Designing a minibinder for a Burkholderiales heme oxygenase

The target is biliverdin-producing heme oxygenase from Burkholderiales.

Target sequence: MNELRDKTRTEHTRIESVLRLTQPMSVARYAGVMTGFHEFLRRWEPRLASTLPSRLHDWSARRKRSGFAADDLRHLHAPHAPQLAEAAERAVRSIPMGDTAAALGSMYVIEGSALGGQVIAPMLKAHLGLTPAGGASYFHGHGPATGAMWRDFREVITRELGHDEAAARTACHSARHTFSALCDVFEGLPA

Starting binder: SILRYFGALPEIKKGKDPELIKRIARFIVENLDLTPEEKKEFIEILEKYGPYYPEEFKEILKELR

This is the structural model for those sequences.
Amino acid sequence: MNELRDKTRTEHTRIESVLRLTQPMSVARYAGVMTGFHEFLRRWEPRLASTLPSRLHDWSARRKRSGFAADDLRHLHAPHAPQLAEAAERAVRSIPMGDTAAALGSMYVIEGSALGGQVIAPMLKAHLGLTPAGGASYFHGHGPATGAMWRDFREVITRELGHDEAAARTACHSARHTFSALCDVFEGLPA
Amino acid sequence: SILRYFGALPEIKKGKDPELIKRIARFIVENLDLTPEEKKEFIEILEKYGPYYPEEFKEILKELR
Repeated sequence: MNELRDKTRTEHTRIESVLRLTQPMSVARYAGVMTGFHEFLRRWEPRLASTLPSRLHDWSARRKRSGFAADDLRHLHAPHAPQLAEAAERAVRSIPMGDTAAALGSMYVIEGSALGGQVIAPMLKAHLGLTPAGGASYFHGHGPATGAMWRDFREVITRELGHDEAAARTACHSARHTFSALCDVFEGLPA
Repeated sequence: SILRYFGALPEIKKGKDPELIKRIARFIVENLDLTPEEKKEFIEILEKYGPYYPEEFKEILKELR
């Protein structure tokens, strides 16, 4: 866990500068951000599931968040974005996902983003008037369960990676590529 | 980082919604492995806005210090 955080710090900083979620934004830009997350996740989640061993399938299925993004887009009446869908397909394809360690490293990025949602969801309410039921369910995520789900993720990833340095390097490599893939999707959004 | 987001919340700056601010601050303490530098940054935010949240931040600051 500490190595994942340390080795991805630069990439985490980059995605924050691309998304700029602490700054006021238009509803149109927010809808674009949510389209990017939805197009990414609806491709990434099946790929994750196909890579994870069967002992982790129920566990990973309970963590899916693409449905929240889809609900948000429906509420926002977001237009289709075929160029963003194409970018998301290329981005997800670029992620190394050859084994359990790679899958869990990629998953670290998505699970970690849920932690930021604890602050971003209130910011969306403050700046745009959005509530979890009204367009901000993705960042609200699992709400009060978020902390427990993160602690459980940390326990699972520690158990699955063990003290294996090669597995840890594989997880870090995949996490870096996952951050980069997300940045690629969002850098195509209008300002 | 989540700390920059926390310090940027409009509610924290206005002294509004202390239950939300306490819940987020407690979430950060309980669920994030803060580096020494991040812990220092978090303490600075809690102290800066402490006059609005004297009861809410009291226990959290004890745990961090």

All structures and outcomes here are computed rather than measured, and real binding may differ.

1. After I2M/R23K/F27M, does the binder bind the target more or less avidly? Far less avidly, the prediction suggests. In the starting binder, Ile2 rests on target Val119, Arg23 hydrogen-bonds to Gln118, and Phe27 lies against Leu115, Gln118, Thr146 and Gly147. The mutant cannot be placed reliably, so the damaging substitution is unknown.

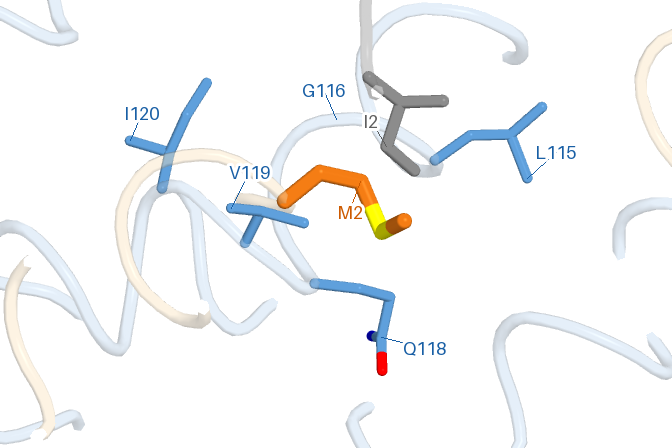
I2M near target Leu115, Gln118 and Val119, with the mutant laid onto the earlier pose (old side chain gray, new orange, target residues blue). Each close-up shows one of several predicted models, with close polar atoms joined by dashes; the text goes by what most predictions agree on, which may be fewer bonds.

2. Does S1N/I24M/L34Y enhance binding? No, it is predicted to reduce binding sharply. Binder Ser1 originally hydrogen-bonds through its backbone to target Glu16, while Ile24 and Leu34 only graze the target. No dependable pose emerges, and these modest contacts do not explain why.

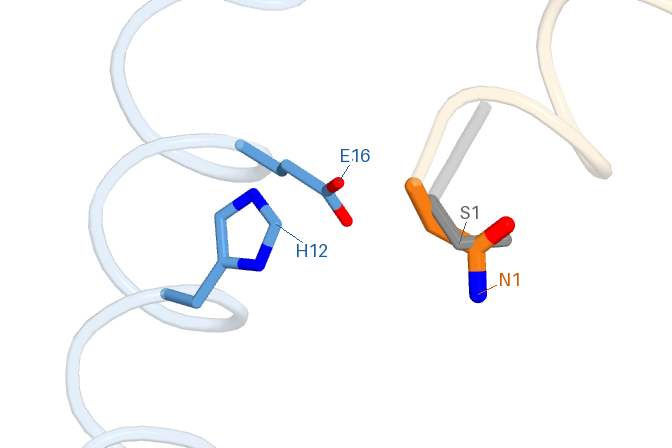
S1N beside target His12 and Glu16.

3. Is binding stronger or weaker with L20I/F27W/E38M? Weaker, as modelled. The binder sits differently: its residue 20 leaves target Pro122 for Gly147 and Arg151, Trp27 moves to Leu21, Gly116 and Ile120, and Met38 reaches Thr22. Tryptophan may be too bulky for the phenylalanine's site, though it is not tested alone.

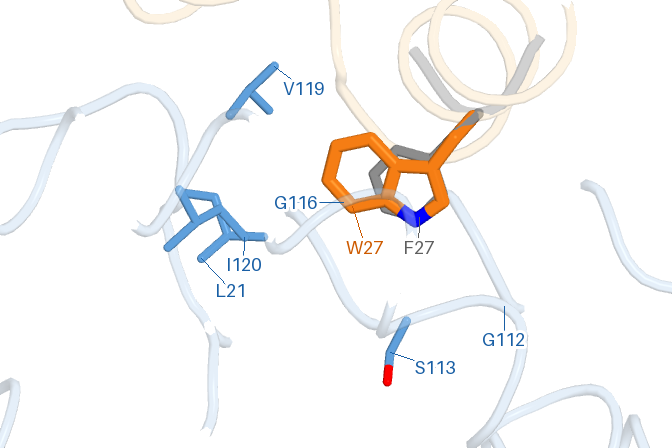
F27W near target Leu21, Gly116 and Ile120, with the old binder laid onto the new pose.

4. After F6L, is binding more or less avid? Apparently neither; predicted binding looks unchanged. Either side chain at binder position 6 merely brushes target Val119, so the ring probably contributes little. Binder Ile24 now leans on Val119, to no evident benefit, and the starting design stays.

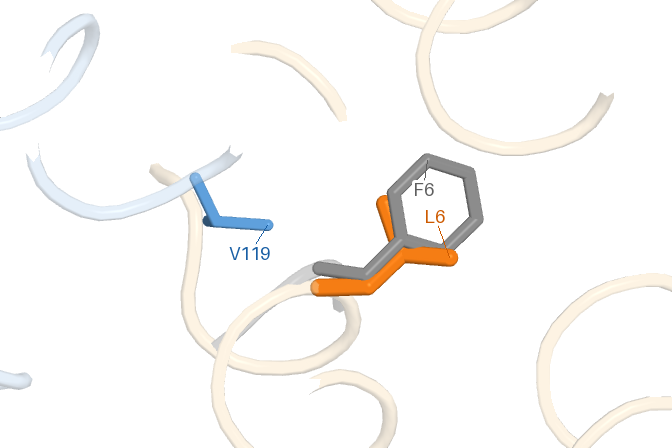
F6L beside target Val119.

5. Does F6L/R23K/D33E enhance binding? No, computed binding is essentially unaltered. Binder Lys23 loses arginine's hydrogen bond to target Gln118, while Glu33 keeps the backbone hydrogen bond to Arg5 and the salt bridge to Arg154. Contacts along the binder's first helix also shift. The bond to Gln118 seems dispensable, but nothing is carried forward.

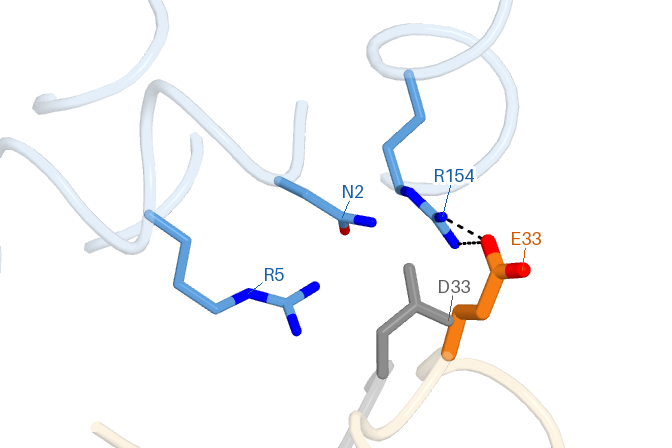
D33E with target Asn2, Arg5 and Arg154.

6. Which word fits predicted binding for Y5M/A8K, stronger or weaker? Stronger. Binder Met5 covers target Thr22, Val119 and Ile120, as tyrosine does, and Lys8 only skims Thr22 and Met123. Flexible methionine may fit this largely nonpolar patch better, though the contacts do not settle which substitution helps. This becomes the best design so far.

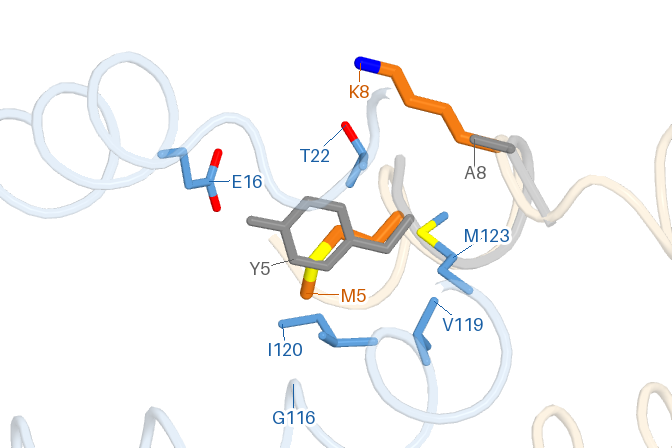
Y5M and A8K near target Thr22, Val119, Ile120 and Met123.

7. After R23I/I24L, does the binder hold on more or less avidly? Much less avidly, by prediction. Beforehand, both residues of the binder's second helix make only glancing contact around target Gln118; afterwards, the pose is uncertain. The contacts offer no explanation, although the binder's own packing could be disturbed.

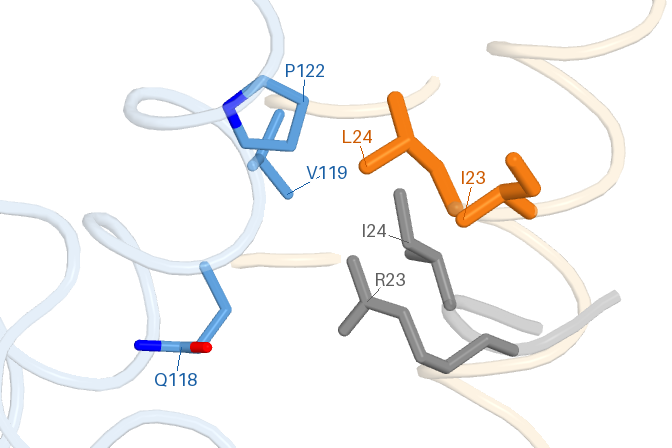
R23I and I24L near target Gln118, Val119 and Pro122.

8. Does M5K/L34P enhance binding? No, a large reduction is expected. Binder Lys5 keeps methionine's partners and adds a salt bridge to target Glu16, yet a charge beside Val119 and Ile120 may cost more than that bridge repays. Pro34, scarcely touching target Arg5, could also distort the binder's loop.

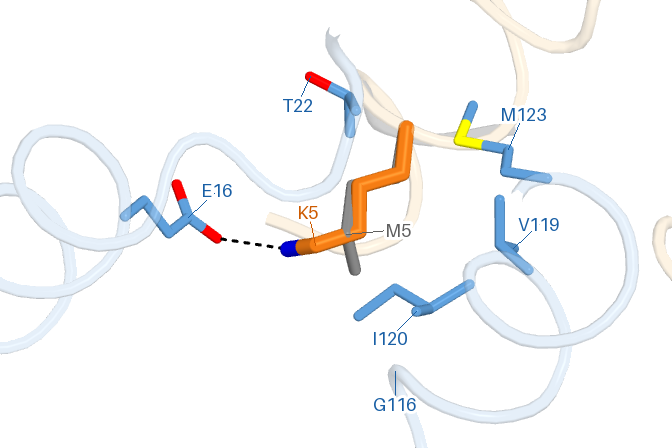
M5K near target Glu16, Thr22, Val119 and Ile120.

9. Stronger or weaker binding for K13Y? Stronger, in the prediction. Binder Lys13 has no lasting contact, whereas Tyr13 lies against target Pro122 and Ala126 and hydrogen-bonds to Pro122's backbone. Tyrosine plausibly suits this spot by pairing a broad ring with a hydroxyl. Binder Lys8 also gains a hydrogen bond to target Thr22. K13Y is carried forward.

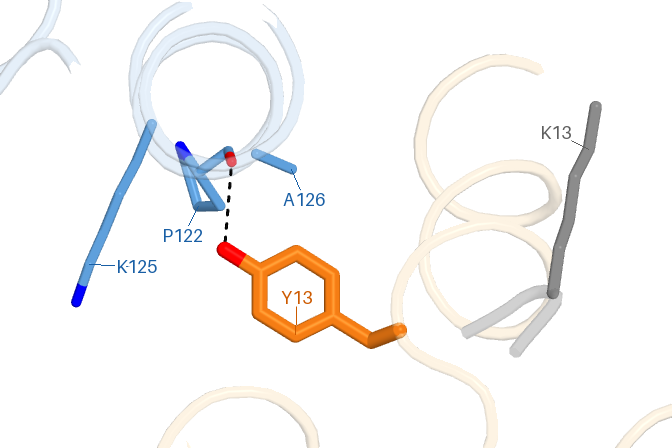
K13Y near target Pro122, Lys125 and Ala126, with the old binder laid onto the new pose.

10. After F6Y/F27L/L32Y, is binding more or less avid? More avid, the modelling suggests. Binder Leu27 keeps target Leu115 and Gln118 but gives up Thr146, while Tyr6 and Tyr32 retain their predecessors' contacts. Binder Asn31 now nestles against target Leu115 and Trp150, perhaps because the smaller leucine lets the helix settle. The credit cannot be divided, and all three are kept.

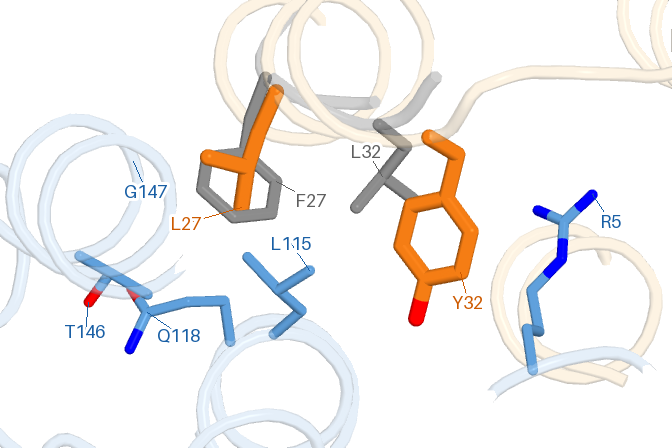
F27L and L32Y near target Arg5, Leu115, Gln118 and Thr146.

11. Does K8Q/L27N enhance binding? No, predicted binding falls steeply. Binder Gln8 touches target Met123 in place of lysine's hydrogen bond to Thr22. Polar Asn27 hardly reaches target Leu115, and binder Asn31 loses it too. Uncovering that hydrophobic side chain is a likely cost, though either substitution could matter.

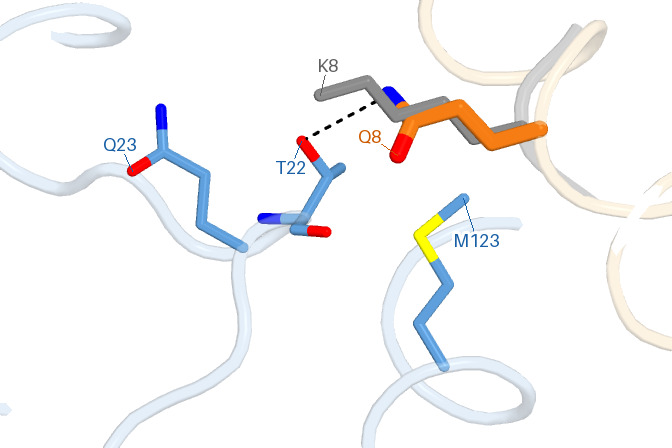
K8Q near target Thr22, Gln23 and Met123.

12. Is M5L/Y13M/L20I a stronger or weaker binder? Weaker, as computed. Binder Leu5 preserves methionine's contacts, but Met13 cannot make tyrosine's hydrogen bond to target Pro122, and Ile20 draws away from the same proline. A looser hold on Pro122 may explain the decline.

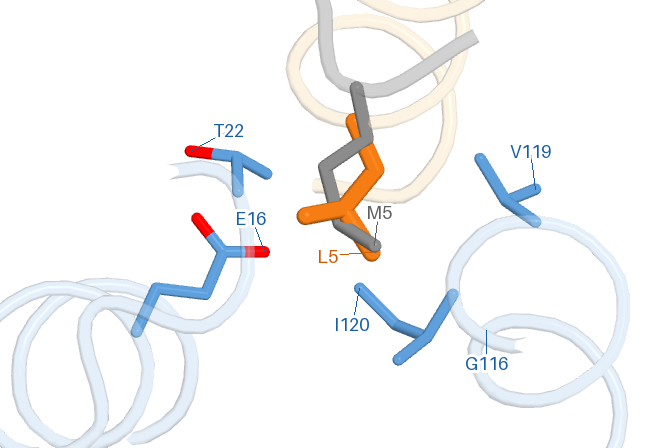
M5L near target Thr22, Gly116, Val119 and Ile120.

13. After Y13F/L20Q, does the binder bind more or less avidly? Far less avidly, it is predicted. Binder Tyr13 and Leu20 both rest on target Pro122; the mutant removes the hydroxyl from one and makes the other polar. No trustworthy pose remains, so the importance of Pro122 is only an inference.

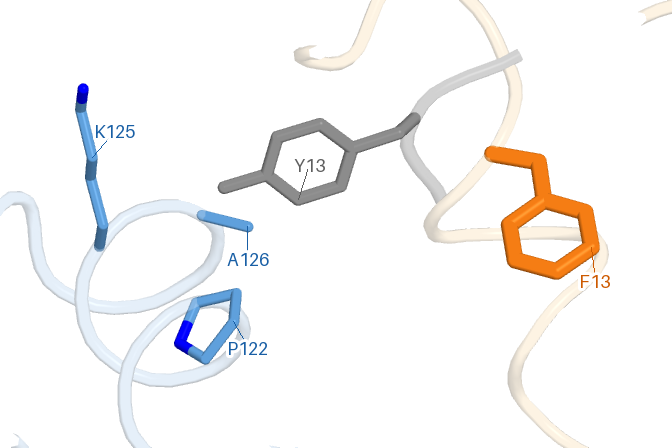
Y13F near target Pro122, Lys125 and Ala126.

14. Does D33N enhance binding? No, it is expected to be about the same. Binder Asn33 forfeits the salt bridge to target Arg154, keeps the backbone hydrogen bond to Arg5 and gains a hydrogen bond to Asn2. The exchange seems even, suggesting the charge is optional. D33N is not kept.

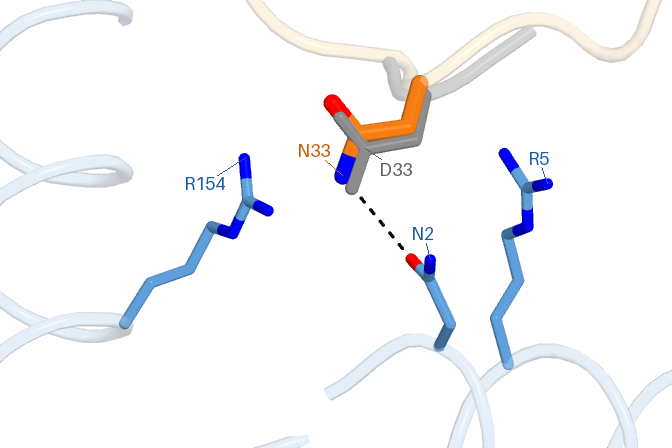
D33N with target Asn2, Arg5 and Arg154.

15. Stronger or weaker for I2L/D33E/L34M? Stronger, by prediction. Binder Leu2 keeps target Leu115 but releases Val119, Glu33 reproduces aspartate's bonds, and Met34 makes no lasting contact. Binder Tyr32 shifts from target Leu115 to Arg5. These contacts do not clearly account for the gain, but the mutant becomes the best design so far.

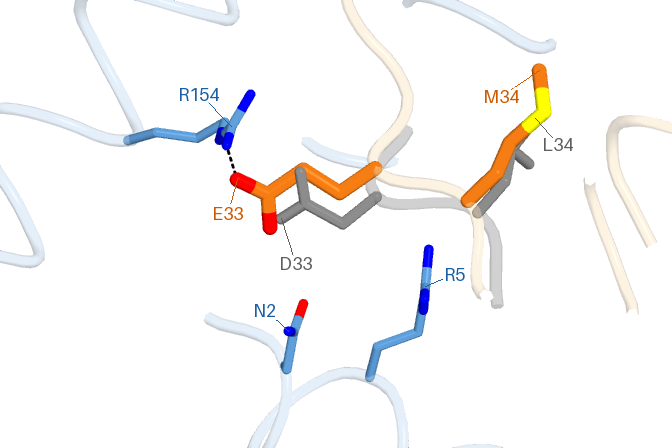
D33E and L34M near target Asn2, Arg5 and Arg154.

16. After I24F/N31I, is binding more or less avid? Much less avid, as modelled. Binder Ile31 still touches target Leu115 and Gly147, but Asn31's hydrogen bonds to Trp150 and Arg151 are gone. Binder Phe24 presses on target Gln118 and Pro122, while Leu27 loses Leu115. Both lost polar bonds and crowding are plausible causes.

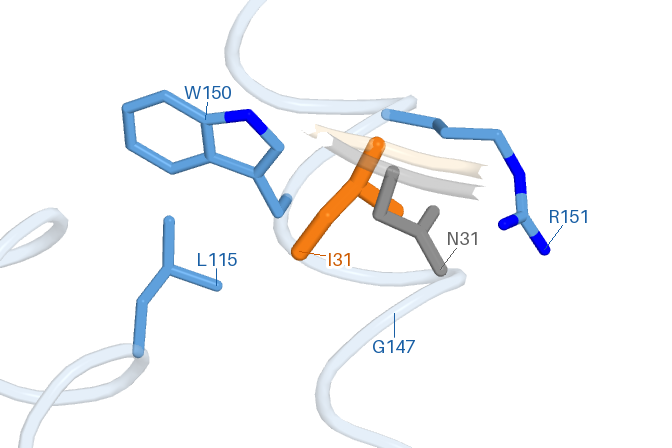
N31I among target Leu115, Gly147, Trp150 and Arg151.

17. Does Y13A/T35S enhance binding? No, it is predicted to reduce binding. Binder Ala13 is too short to reach target Pro122 or Ala126, and Ser35 loses only a faint touch on Arg5. The missing tyrosine is the likelier cause, given its benefit when introduced alone.

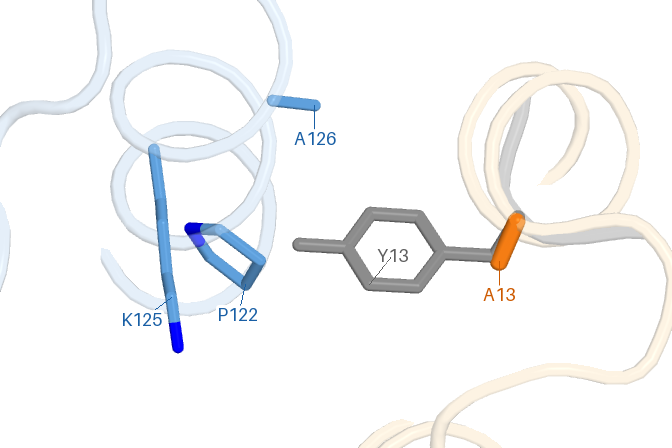
Y13A near target Pro122, Lys125 and Ala126.

The best design overall is the mutant from trial 15, predicted to bind far better than the start. It carries I2L/Y5M/F6Y/A8K/K13Y/F27L/L32Y/D33E/L34M.

Final binder: SLLRMYGKLPEIYKGKDPELIKRIARLIVENYEMTPEEKKEFIEILEKYGPYYPEEFKEILKELR

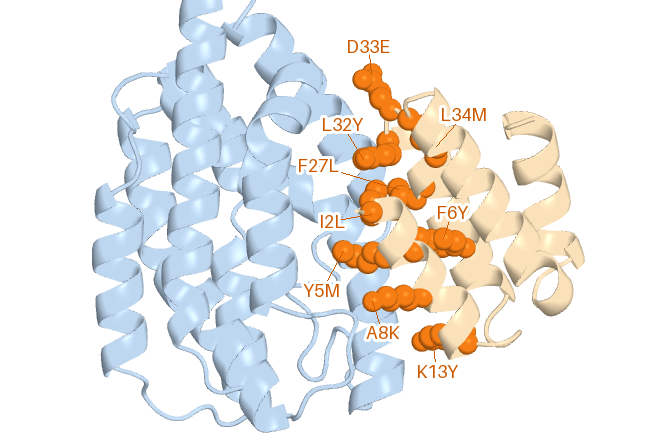
The final complex, with the target pale blue, the binder pale orange and side chains that differ from the start shown as orange spheres.

The predictions favor nonpolar cover for the target's helical stretch from Leu115 to Ala126. Binder Met5 lies over target Val119 and Ile120, Leu9 over Val119, Pro122 and Met123, Leu20 on Pro122, and Leu2 and Leu27 on Leu115. Tyrosine at binder position 13 has the clearest support, combining packing on Pro122 with a hydrogen bond to its backbone.

Around this patch, they favor polar partners: binder Lys8 for target Thr22, Asn31 for Trp150 and Arg151, and Tyr32 and Glu33 for Arg5, with Glu33 also bridging to Arg154. Position 33 accepts aspartate, glutamate or asparagine.

Substitutions to avoid include a charge at binder position 5, polar side chains at 20 or 27, tryptophan at 27, and replacing Tyr13, Ile24 or Asn31. Each appears only alongside other changes, so these remain cautions about predicted binding rather than isolated effects.